Design review: an antibody Fv against a Mu-like prophage FluMu protein

The target was a Mu-like prophage FluMu N-terminal domain-containing protein from Alphaproteobacteria, possibly a single domain of it: MTGKFLIAATVAAGFWRCGRHFTESGIVVDGSDFTEEQWERLKAEAKLRVEEVPEDDDAGPDERAVRIAEGITTLSAEDFQRDGKPKLDSLNALLGDELGKITGAERDAVWRVVKEGGFEAPTASS

The starting Fv was: VH: EVQLVESGGGLVQPGGSLRLSCAASGFDIEKSWMHWVRQAPGKGLEWVGALLFGDYRTYNSNLKSRFTISRDTSKNTVYLQMNSLRAEDTAVYYCARGLNPGGPNNFDYWGQGTLVTVSS VL: DIQMTQSPSSLSASVGDRVTITCRASESIRRLLSWYQQKPGKAPKLLIYNANTLQSGVPSRFSGSGSGTDFTLTISSLQPEDFATYYCKQYRYSPPTFGQGTKVEIK

Predicted starting complex, target first:
Amino acid sequence: MTGKFLIAATVAAGFWRCGRHFTESGIVVDGSDFTEEQWERLKAEAKLRVEEVPEDDDAGPDERAVRIAEGITTLSAEDFQRDGKPKLDSLNALLGDELGKITGAERDAVWRVVKEGGFEAPTASS
Amino acid sequence: EVQLVESGGGLVQPGGSLRLSCAASGFDIEKSWMHWVRQAPGKGLEWVGALLFGDYRTYNSNLKSRFTISRDTSKNTVYLQMNSLRAEDTAVYYCARGLNPGGPNNFDYWGQGTLVTVSS
Amino acid sequence: DIQMTQSPSSLSASVGDRVTITCRASESIRRLLSWYQQKPGKAPKLLIYNANTLQSGVPSRFSGSGSGTDFTLTISSLQPEDFATYYCKQYRYSPPTFGQGTKVEIK
């Protein structure tokens, strides 16, 4: 078995199987924690619920893009252009020492994702 | 009414794993920056990680290799998967929502927390 | 990681007193700092963000000031409900980091 799995007892007291105690809230295990024979026993047990944990395949945007996204969210209202994009000079002033020069293409790509994800730029404060 | 409810905490042995859940109501988690913050008993607060806008994830680098954040938008729920747990991971774990607008690293709503105890 | 140092670690004051709590960052964080209040057994509550912006619903007796490395939370007239631990948090650098807390006790 590959991946991550939540195994939860269907009873409040929990349930022992394959050398592990599974709680009602569940324990997440690696697919490699058990043999194929043990997995057959775990899946067949009526007092256990086995659920595949969604892998976060989308957690793999490169760390540079994530850091740019974080930086965008810390900008002040004056650091955004009239079209709503973060100003490139402002991003480079904030992050350039850490990341090196951020290009307009990088800014645009990250901005599209962040904006579509629901980020709202701050309004001017007094 | 905005509400966040954590669950999934409990007693676990060192080296074990747990998945925490944060069920949200009153807003859509896919439109929010969602955070996990922990507090060891009698101690201060430590940021664990966040699910950013656009499905970006960021983690406290001290925890990154062992902890993963995910979500299920159909259940309006964020998860914290914790692996290779150690005694120092014993804490109350909170989920929190970031302000939007207003700077999503400023946490306007918090859940009640769920206790994770890592002990032999 | 950026260290946030709060002073004092604890204090006692009377109702009506002016209370000042400081927070110092190990590097400049510009104004990217927030203050939280936490009562025993409860989650923290946001008071102030961006160093000096008062969160909606927070009483005006709370104020924040500072930039760079030195920041202050002021309670102009301490009330009985202000008994709590106060935390600052920086968010210019990843990971965001909290101060160790300042416990305010009412005499």

Nothing was tested at the bench; all structures and effects on binding were computed. H: and L: mark the binder's heavy and light chains, each numbered sequentially, and unprefixed residues belong to the target.

The site centered on a helical face bearing Val66, Ala69, Glu70, Thr73 and Thr74, beside a second helix bearing Val113 and Val114 and the loop after it. CDR-H2 laid H:Phe53 and H:Tyr56 across these helices and hydrogen-bonded to Glu70 through H:Thr58, while CDR-H3 reached the loop. Each candidate was built from the reference, the best design up to that point, and compared with it.

Candidate 1. The predicted effect of H:Gly54Ala, H:Arg57Leu, L:Arg30Val and L:Tyr91Gly on binding was unfavorable. In CDR-H2, the arginine had rested against Ala59, whereas leucine only grazed Val66. The other positions had been marginal and gained nothing, and the binder shifted. Removing two arginines near an acidic surface may have hurt, but no mutation was isolated.

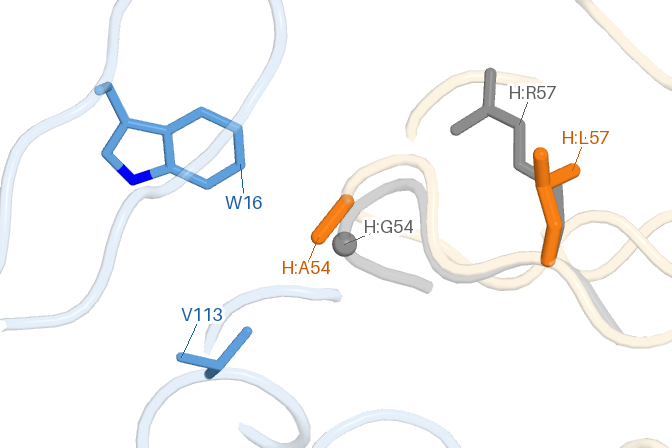
H:Arg57Leu and H:Gly54Ala near Trp16 and Val113, the old binder laid onto the new pose, with old side chains gray, new ones orange and target residues blue. Only one of the repeated predictions is pictured each time, with dashes for its possible hydrogen bonds; the description keeps to bonds found in a majority of the models.

Candidate 2. Carrying H:Asn100Arg, the binder formed a far weaker predicted interaction than the reference. This CDR-H3 asparagine had hydrogen-bonded to the backbone of Gly118 and Glu120. With arginine, the binder could not be reliably placed. The long side chain probably could not reproduce those close bonds, despite the nearby negative charge.

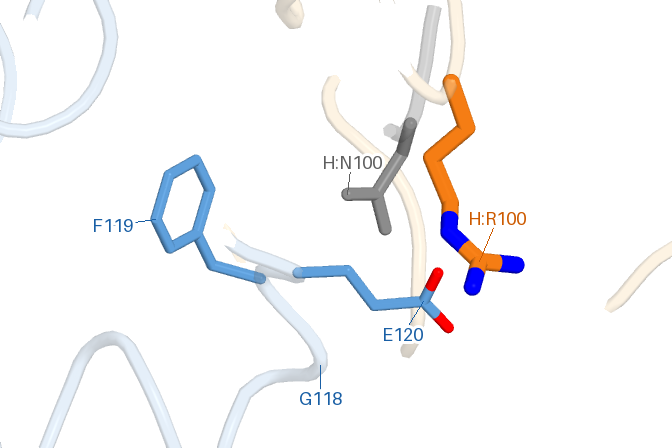
H:Asn100Arg laid onto the earlier pose, beside Gly118, Phe119 and Glu120.

Candidate 3. According to the prediction, H:Trp33Tyr, H:Arg57Tyr, H:Pro101Ile and L:Arg92Phe made the binder much worse at holding the target. The original residues had met Glu70 and Thr73, Ala59, Glu120 and the Arg67 backbone, respectively. With four loops altered at once, no dependable binding mode emerged, and the cause could not be assigned.

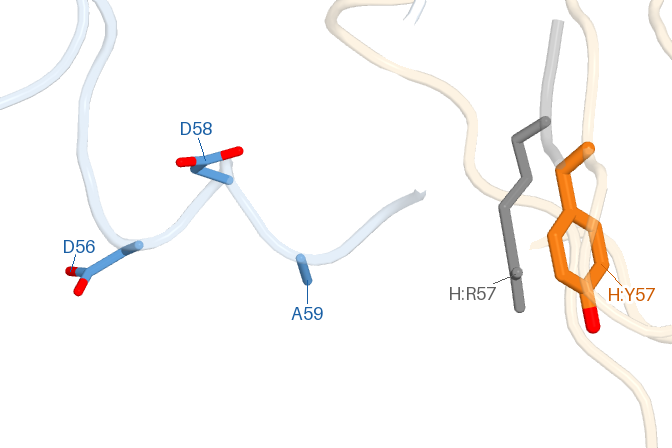
H:Arg57Tyr with Asp56, Asp58 and Ala59.

Candidate 4. For modelled binding, H:Trp33Lys with H:Asn100Arg was strongly detrimental. Lysine replaced the broad CDR-H1 ring lying over Glu70 and Thr73, and the binder's position again became uncertain. The arginine had done as much alone, so this showed only that a positive charge near Glu70 did not rescue it.

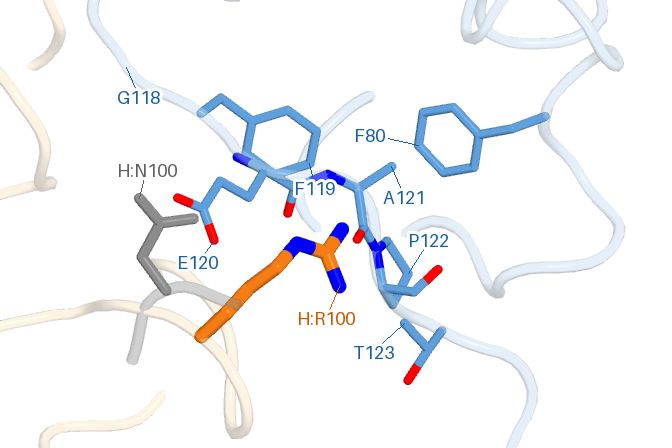
H:Asn100Arg laid onto the earlier pose, with Phe80 and the stretch from Gly118 to Thr123.

Candidate 5. H:Leu52Val and L:Tyr91Phe were predicted to give a looser binder. Leucine had leaned on Glu70, while the shorter valine merely brushed Val66. As the binder moved, H:Phe53 exchanged Phe119 for Val113 and H:Tyr56 lost Ala69. Either ring at L:91 skimmed Thr74, so disturbed CDR-H2 packing seemed the likelier, though unproven, cause.

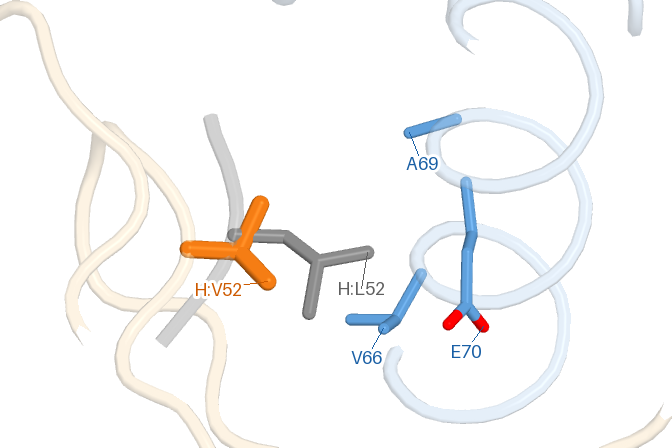
H:Leu52Val beside Val66, Ala69 and Glu70.

Candidate 6. The computed consequence of H:Thr58Tyr, H:Pro101Val, L:Tyr93Ser and L:Ser94Asn was greatly weakened binding. Threonine had hydrogen-bonded to Glu70, proline had lain against Glu120, and the CDR-L3 pair had lightly touched Arg67. No credible complex was obtained. Tyrosine may have been too large for the space beside Glu70, but it was not tried alone.

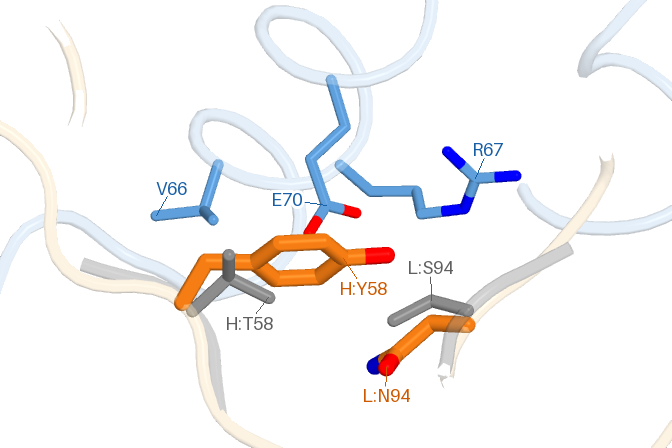
H:Thr58Tyr and L:Ser94Asn laid onto the earlier pose, near Val66, Arg67 and Glu70.

Candidate 7. The predicted effect of H:Thr58Ser was favorable. Serine kept the hydrogen bond to Glu70 while giving up threonine's packing against it. This suggested that the hydroxyl was the useful part, though the contacts did not explain why losing the methyl helped. This candidate became the reference.

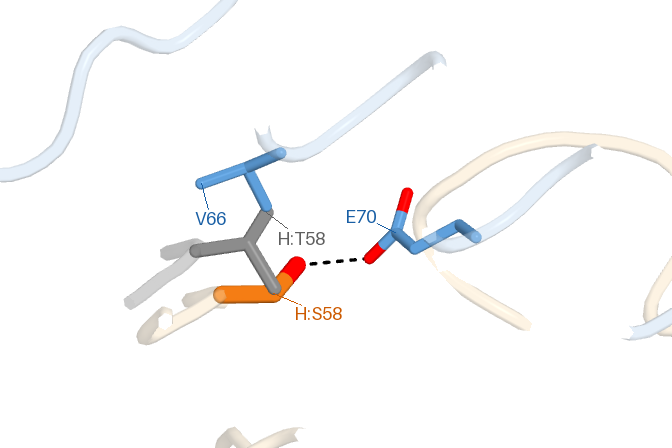
H:Thr58Ser beside Val66 and Glu70.

Candidate 8. With H:Asn100Ser, H:Pro101Thr, H:Pro104Gln and H:Asn105Gln, the modelled interaction was stronger than the reference's. CDR-H3 released Gly118 and Glu120, and H:104 left Thr73. Instead, H:Gln105 hydrogen-bonded to Thr73 and the Glu70 backbone, where the shorter asparagine had made no lasting contact. The H:Gly103 backbone also bonded to Thr73, and L:Tyr91 settled against Thr74. Removing the prolines may have freed the loop to engage the helix. All four mutations were carried forward.

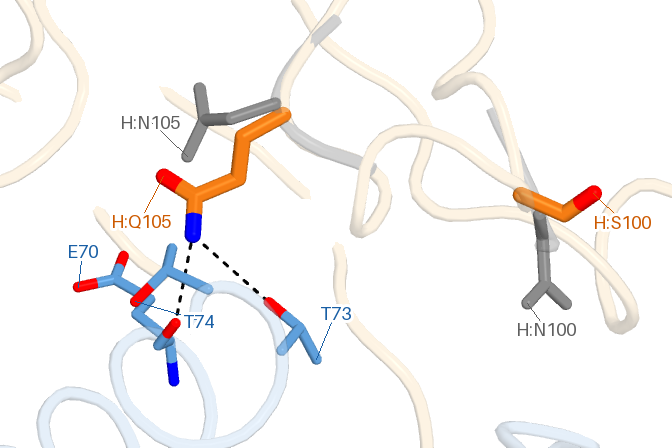
H:Asn100Ser and H:Asn105Gln with Glu70, Thr73 and Thr74, the old binder laid onto the new pose.

Candidate 9. In the model, H:Trp33Gln, H:Tyr56Met, H:Gln105Tyr and L:Tyr93Lys left the binder worse at holding the target. Methionine kept Val66 and Ala69 but lost Ala65 and Val113, and H:Gln33 only grazed Thr73. H:Tyr105 bonded to Glu70, but the hydrogen bonds from H:103 and H:105 to Thr73 disappeared. New contacts, including a salt bridge from L:Lys93 to Asp97, apparently did not compensate.

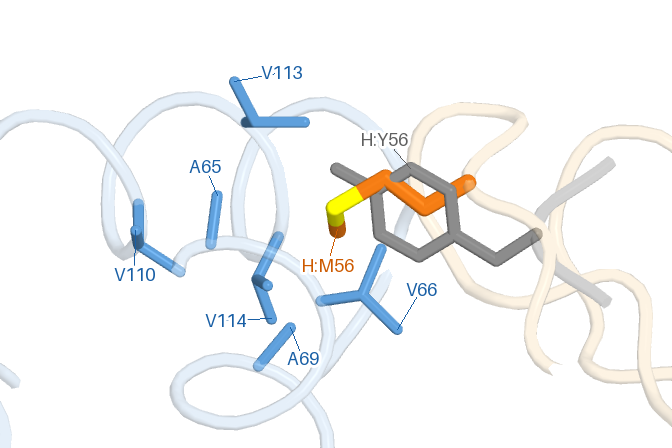
H:Tyr56Met among Ala65, Val66, Ala69, Val110, Val113 and Val114.

Candidate 10. Together, H:Phe53Asn, H:Gly103Asp, L:Arg30Glu and L:Ser94Ala were highly detrimental to predicted binding. Phenylalanine had covered Val114, Gly117 and Phe119, and H:Gly103 had bonded to Thr73. L:Arg30 had engaged Ala93 and Leu94, and L:Ser94 had met Arg67. No trustworthy pose remained. Losing a hydrophobic ring and adding negative charge against an acidic target were both plausible causes.

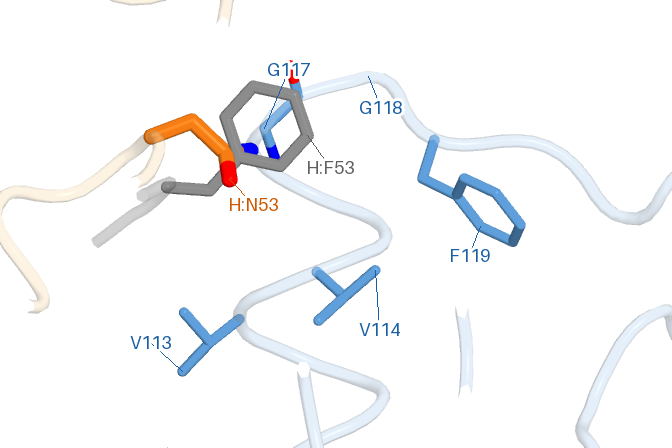
H:Phe53Asn laid onto the earlier pose, with Val113, Val114, Gly117, Gly118 and Phe119.

Candidate 11. H:Arg57Tyr alone likely made the binder looser than the reference, by the model's estimate. Arginine had by now only brushed Val66, whereas tyrosine lay against Pro54, and the binder shifted, with L:Arg92 bonding to the Leu94 backbone. These added contacts did not explain the decline; losing a positive charge near the target's acidic stretch around Asp56 might have.

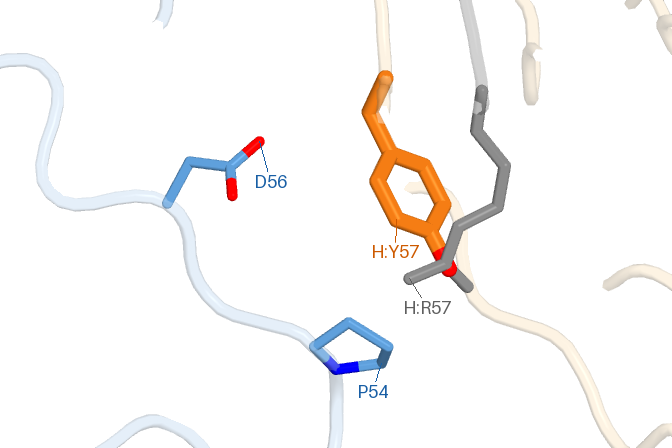
H:Arg57Tyr with Pro54 and Asp56.

Candidate 12. L:Tyr91Arg resulted in sharply weakened predicted binding. The CDR-L3 tyrosine had rested on Thr74, and without it the model found no convincing arrangement. A flexible, charged side chain was probably a poor substitute for a ring against this small, uncharged residue.

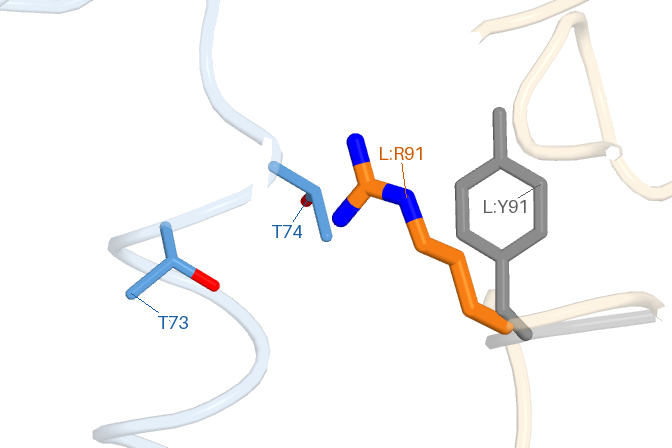
L:Tyr91Arg beside Thr73 and Thr74.

Candidate 13. The computed effect of H:Trp33Ala on binding was roughly nil. Alanine lost the ring's contacts with Glu70 and Thr73, but the binder moved so that H:Leu52 met Glu70 and H:Phe53 met Thr73. CDR-H3 meanwhile lost some hydrogen bonds to that helix. Gains and losses seemed to cancel, showing that the tryptophan was dispensable. The reference was unchanged.

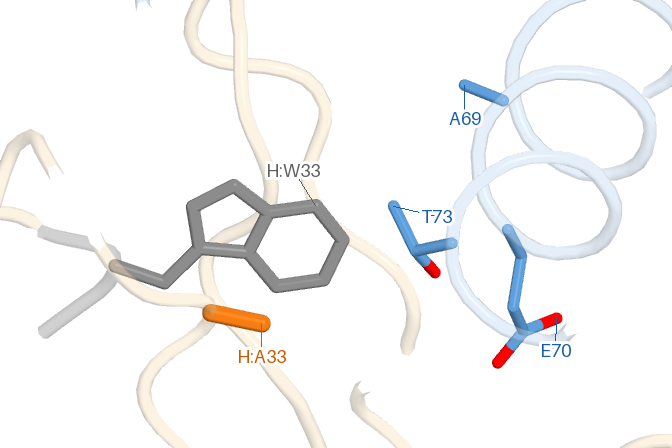
H:Trp33Ala with Ala69, Glu70 and Thr73.

Candidate 14. Bearing H:Trp33Val and H:Gly103Ser, the binder made a stronger predicted interaction than the reference. Valine retained contact with Thr73, while H:Leu52 closed onto Ala69 and Glu70 and H:Phe53 onto Thr73. Serine traded glycine's bond to Thr73 for packing against Thr74 and a hydrogen bond to its backbone, although H:Gln105 lost its hydrogen bonds. The smaller residue at H:33 may have let CDR-H2 approach, as alanine had, but credit could not be divided. Both mutations were kept.

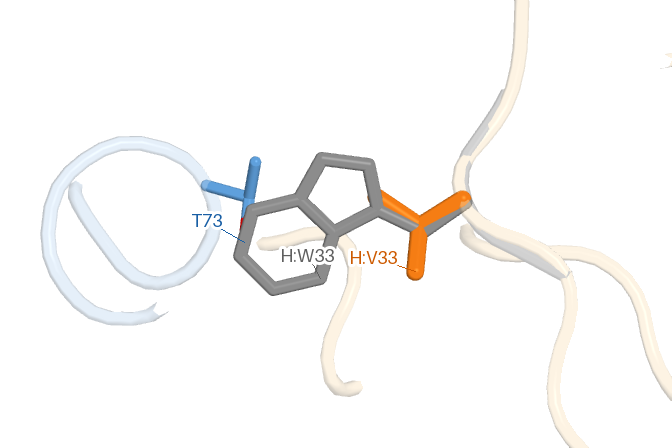
H:Trp33Val beside Thr73, the old binder laid onto the new pose.

Candidate 15. The reversions H:Ser58Thr, H:Thr101Pro, H:Ser103Gly and H:Gln104Pro were predicted to make the binder far worse at holding the target. H:58 lost its hydrogen bond to Glu70, and H:101 its faint contact with the target's tail. Glycine gave up Thr74. Proline, which has no amide hydrogen, lay against Thr73 without glutamine's backbone-to-backbone bond. H:Val33 also left Thr73, and a regained bond from H:Gln105 to that residue was evidently not enough.

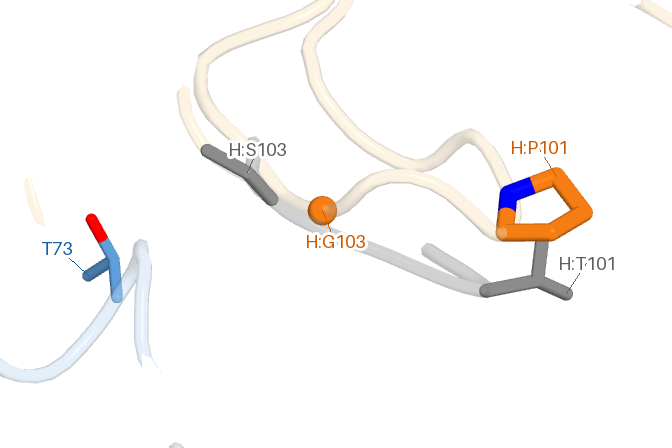
H:Ser103Gly and H:Thr101Pro with Thr73, the old binder laid onto the new pose.

Candidate 16. As far as modelled binding went, H:Ser58Thr alone was about neutral. Threonine kept the hydrogen bond to Glu70 and added packing against it. Serine's earlier advantage therefore seemed to depend on its surroundings, and the previous candidate's decline probably required the CDR-H3 reversions. Serine stayed.

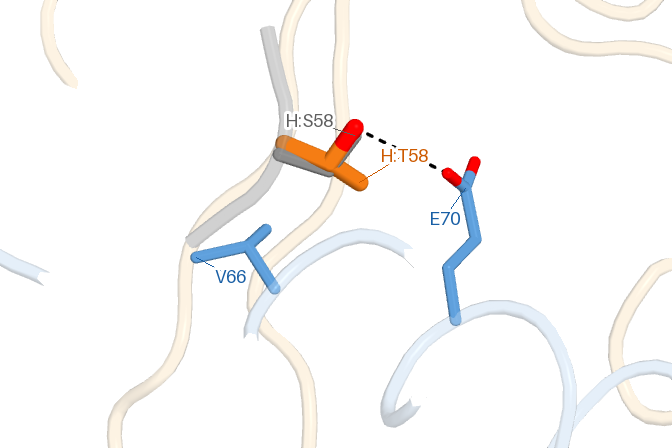
H:Ser58Thr beside Val66 and Glu70.

Candidate 17. H:Tyr56Glu with H:Thr101Tyr was expected to give a much looser binder. H:Tyr56 had spanned Ala65, Val66, Ala69, Val110, Val113 and Val114, while H:Thr101 had only skimmed Pro122 to Ser125. The complex could no longer be modelled with confidence. Putting a carboxylate into that hydrophobic patch was the likelier cause, though added bulk in CDR-H3 could have contributed.

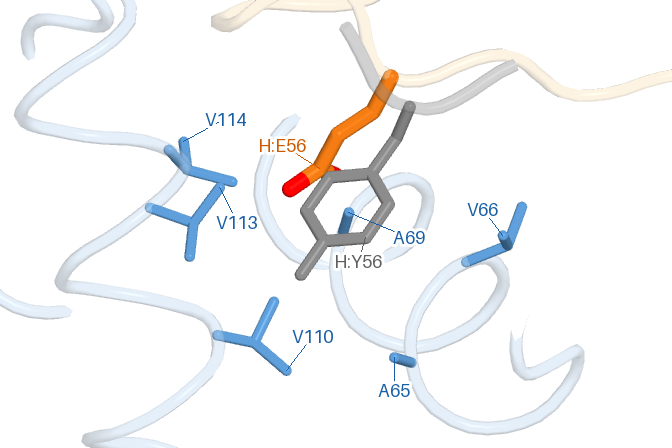
H:Tyr56Glu laid onto the earlier pose, among Ala65, Val66, Ala69, Val110, Val113 and Val114.

The best design overall was candidate 14: VH: EVQLVESGGGLVQPGGSLRLSCAASGFDIEKSVMHWVRQAPGKGLEWVGALLFGDYRSYNSNLKSRFTISRDTSKNTVYLQMNSLRAEDTAVYYCARGLSTGSQQNFDYWGQGTLVTVSS VL: DIQMTQSPSSLSASVGDRVTITCRASESIRRLLSWYQQKPGKAPKLLIYNANTLQSGVPSRFSGSGSGTDFTLTISSLQPEDFATYYCKQYRYSPPTFGQGTKVEIK

It carried H:Trp33Val, H:Thr58Ser, H:Asn100Ser, H:Pro101Thr, H:Gly103Ser, H:Pro104Gln and H:Asn105Gln, with the light chain unchanged. Its interface was confidently modelled, and its predicted binding was far better than that of the starting design.

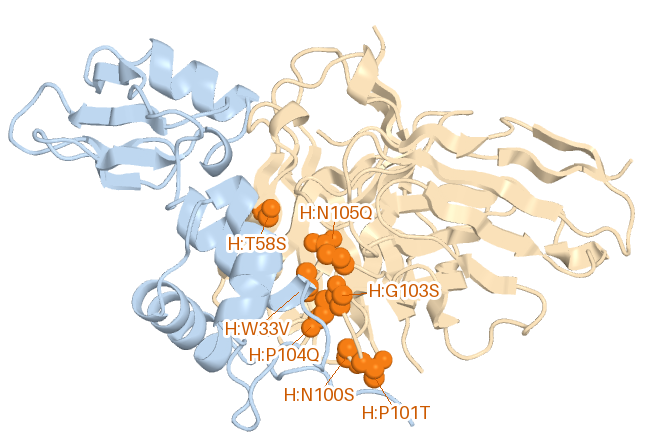
The final complex, with the target pale blue, the binder pale orange and side chains that differ from the start as orange spheres.

The predictions favored aromatic rings on the target's hydrophobic surface: H:Tyr56 between the helices, and H:Phe53 against Thr73, Val114, Gly118 and Phe119. Beside them, they favored leucine at H:52 over Ala69 and Glu70, a compact valine at H:33 against Thr73, and a small hydroxyl side chain at H:58 for Glu70. In CDR-H3, they favored small or flexible polar residues, with H:Ser103 and H:Gln104 bonding to the backbone of Thr74 and Thr73, and H:Gln105 resting against Thr74. CDR-L3 completed the interface, with L:Arg92 and L:Tyr93 engaging Asp97 and L:Ser94 meeting Arg67 and Glu70.

The clearest mutations to avoid, each unfavorable on its own in the design where it was tried, were arginine at H:100 or L:91 and tyrosine at H:57. On weaker evidence from combined mutations, the predictions also disfavored replacing either CDR-H2 ring, shortening H:Leu52, adding acidic residues and returning prolines to CDR-H3.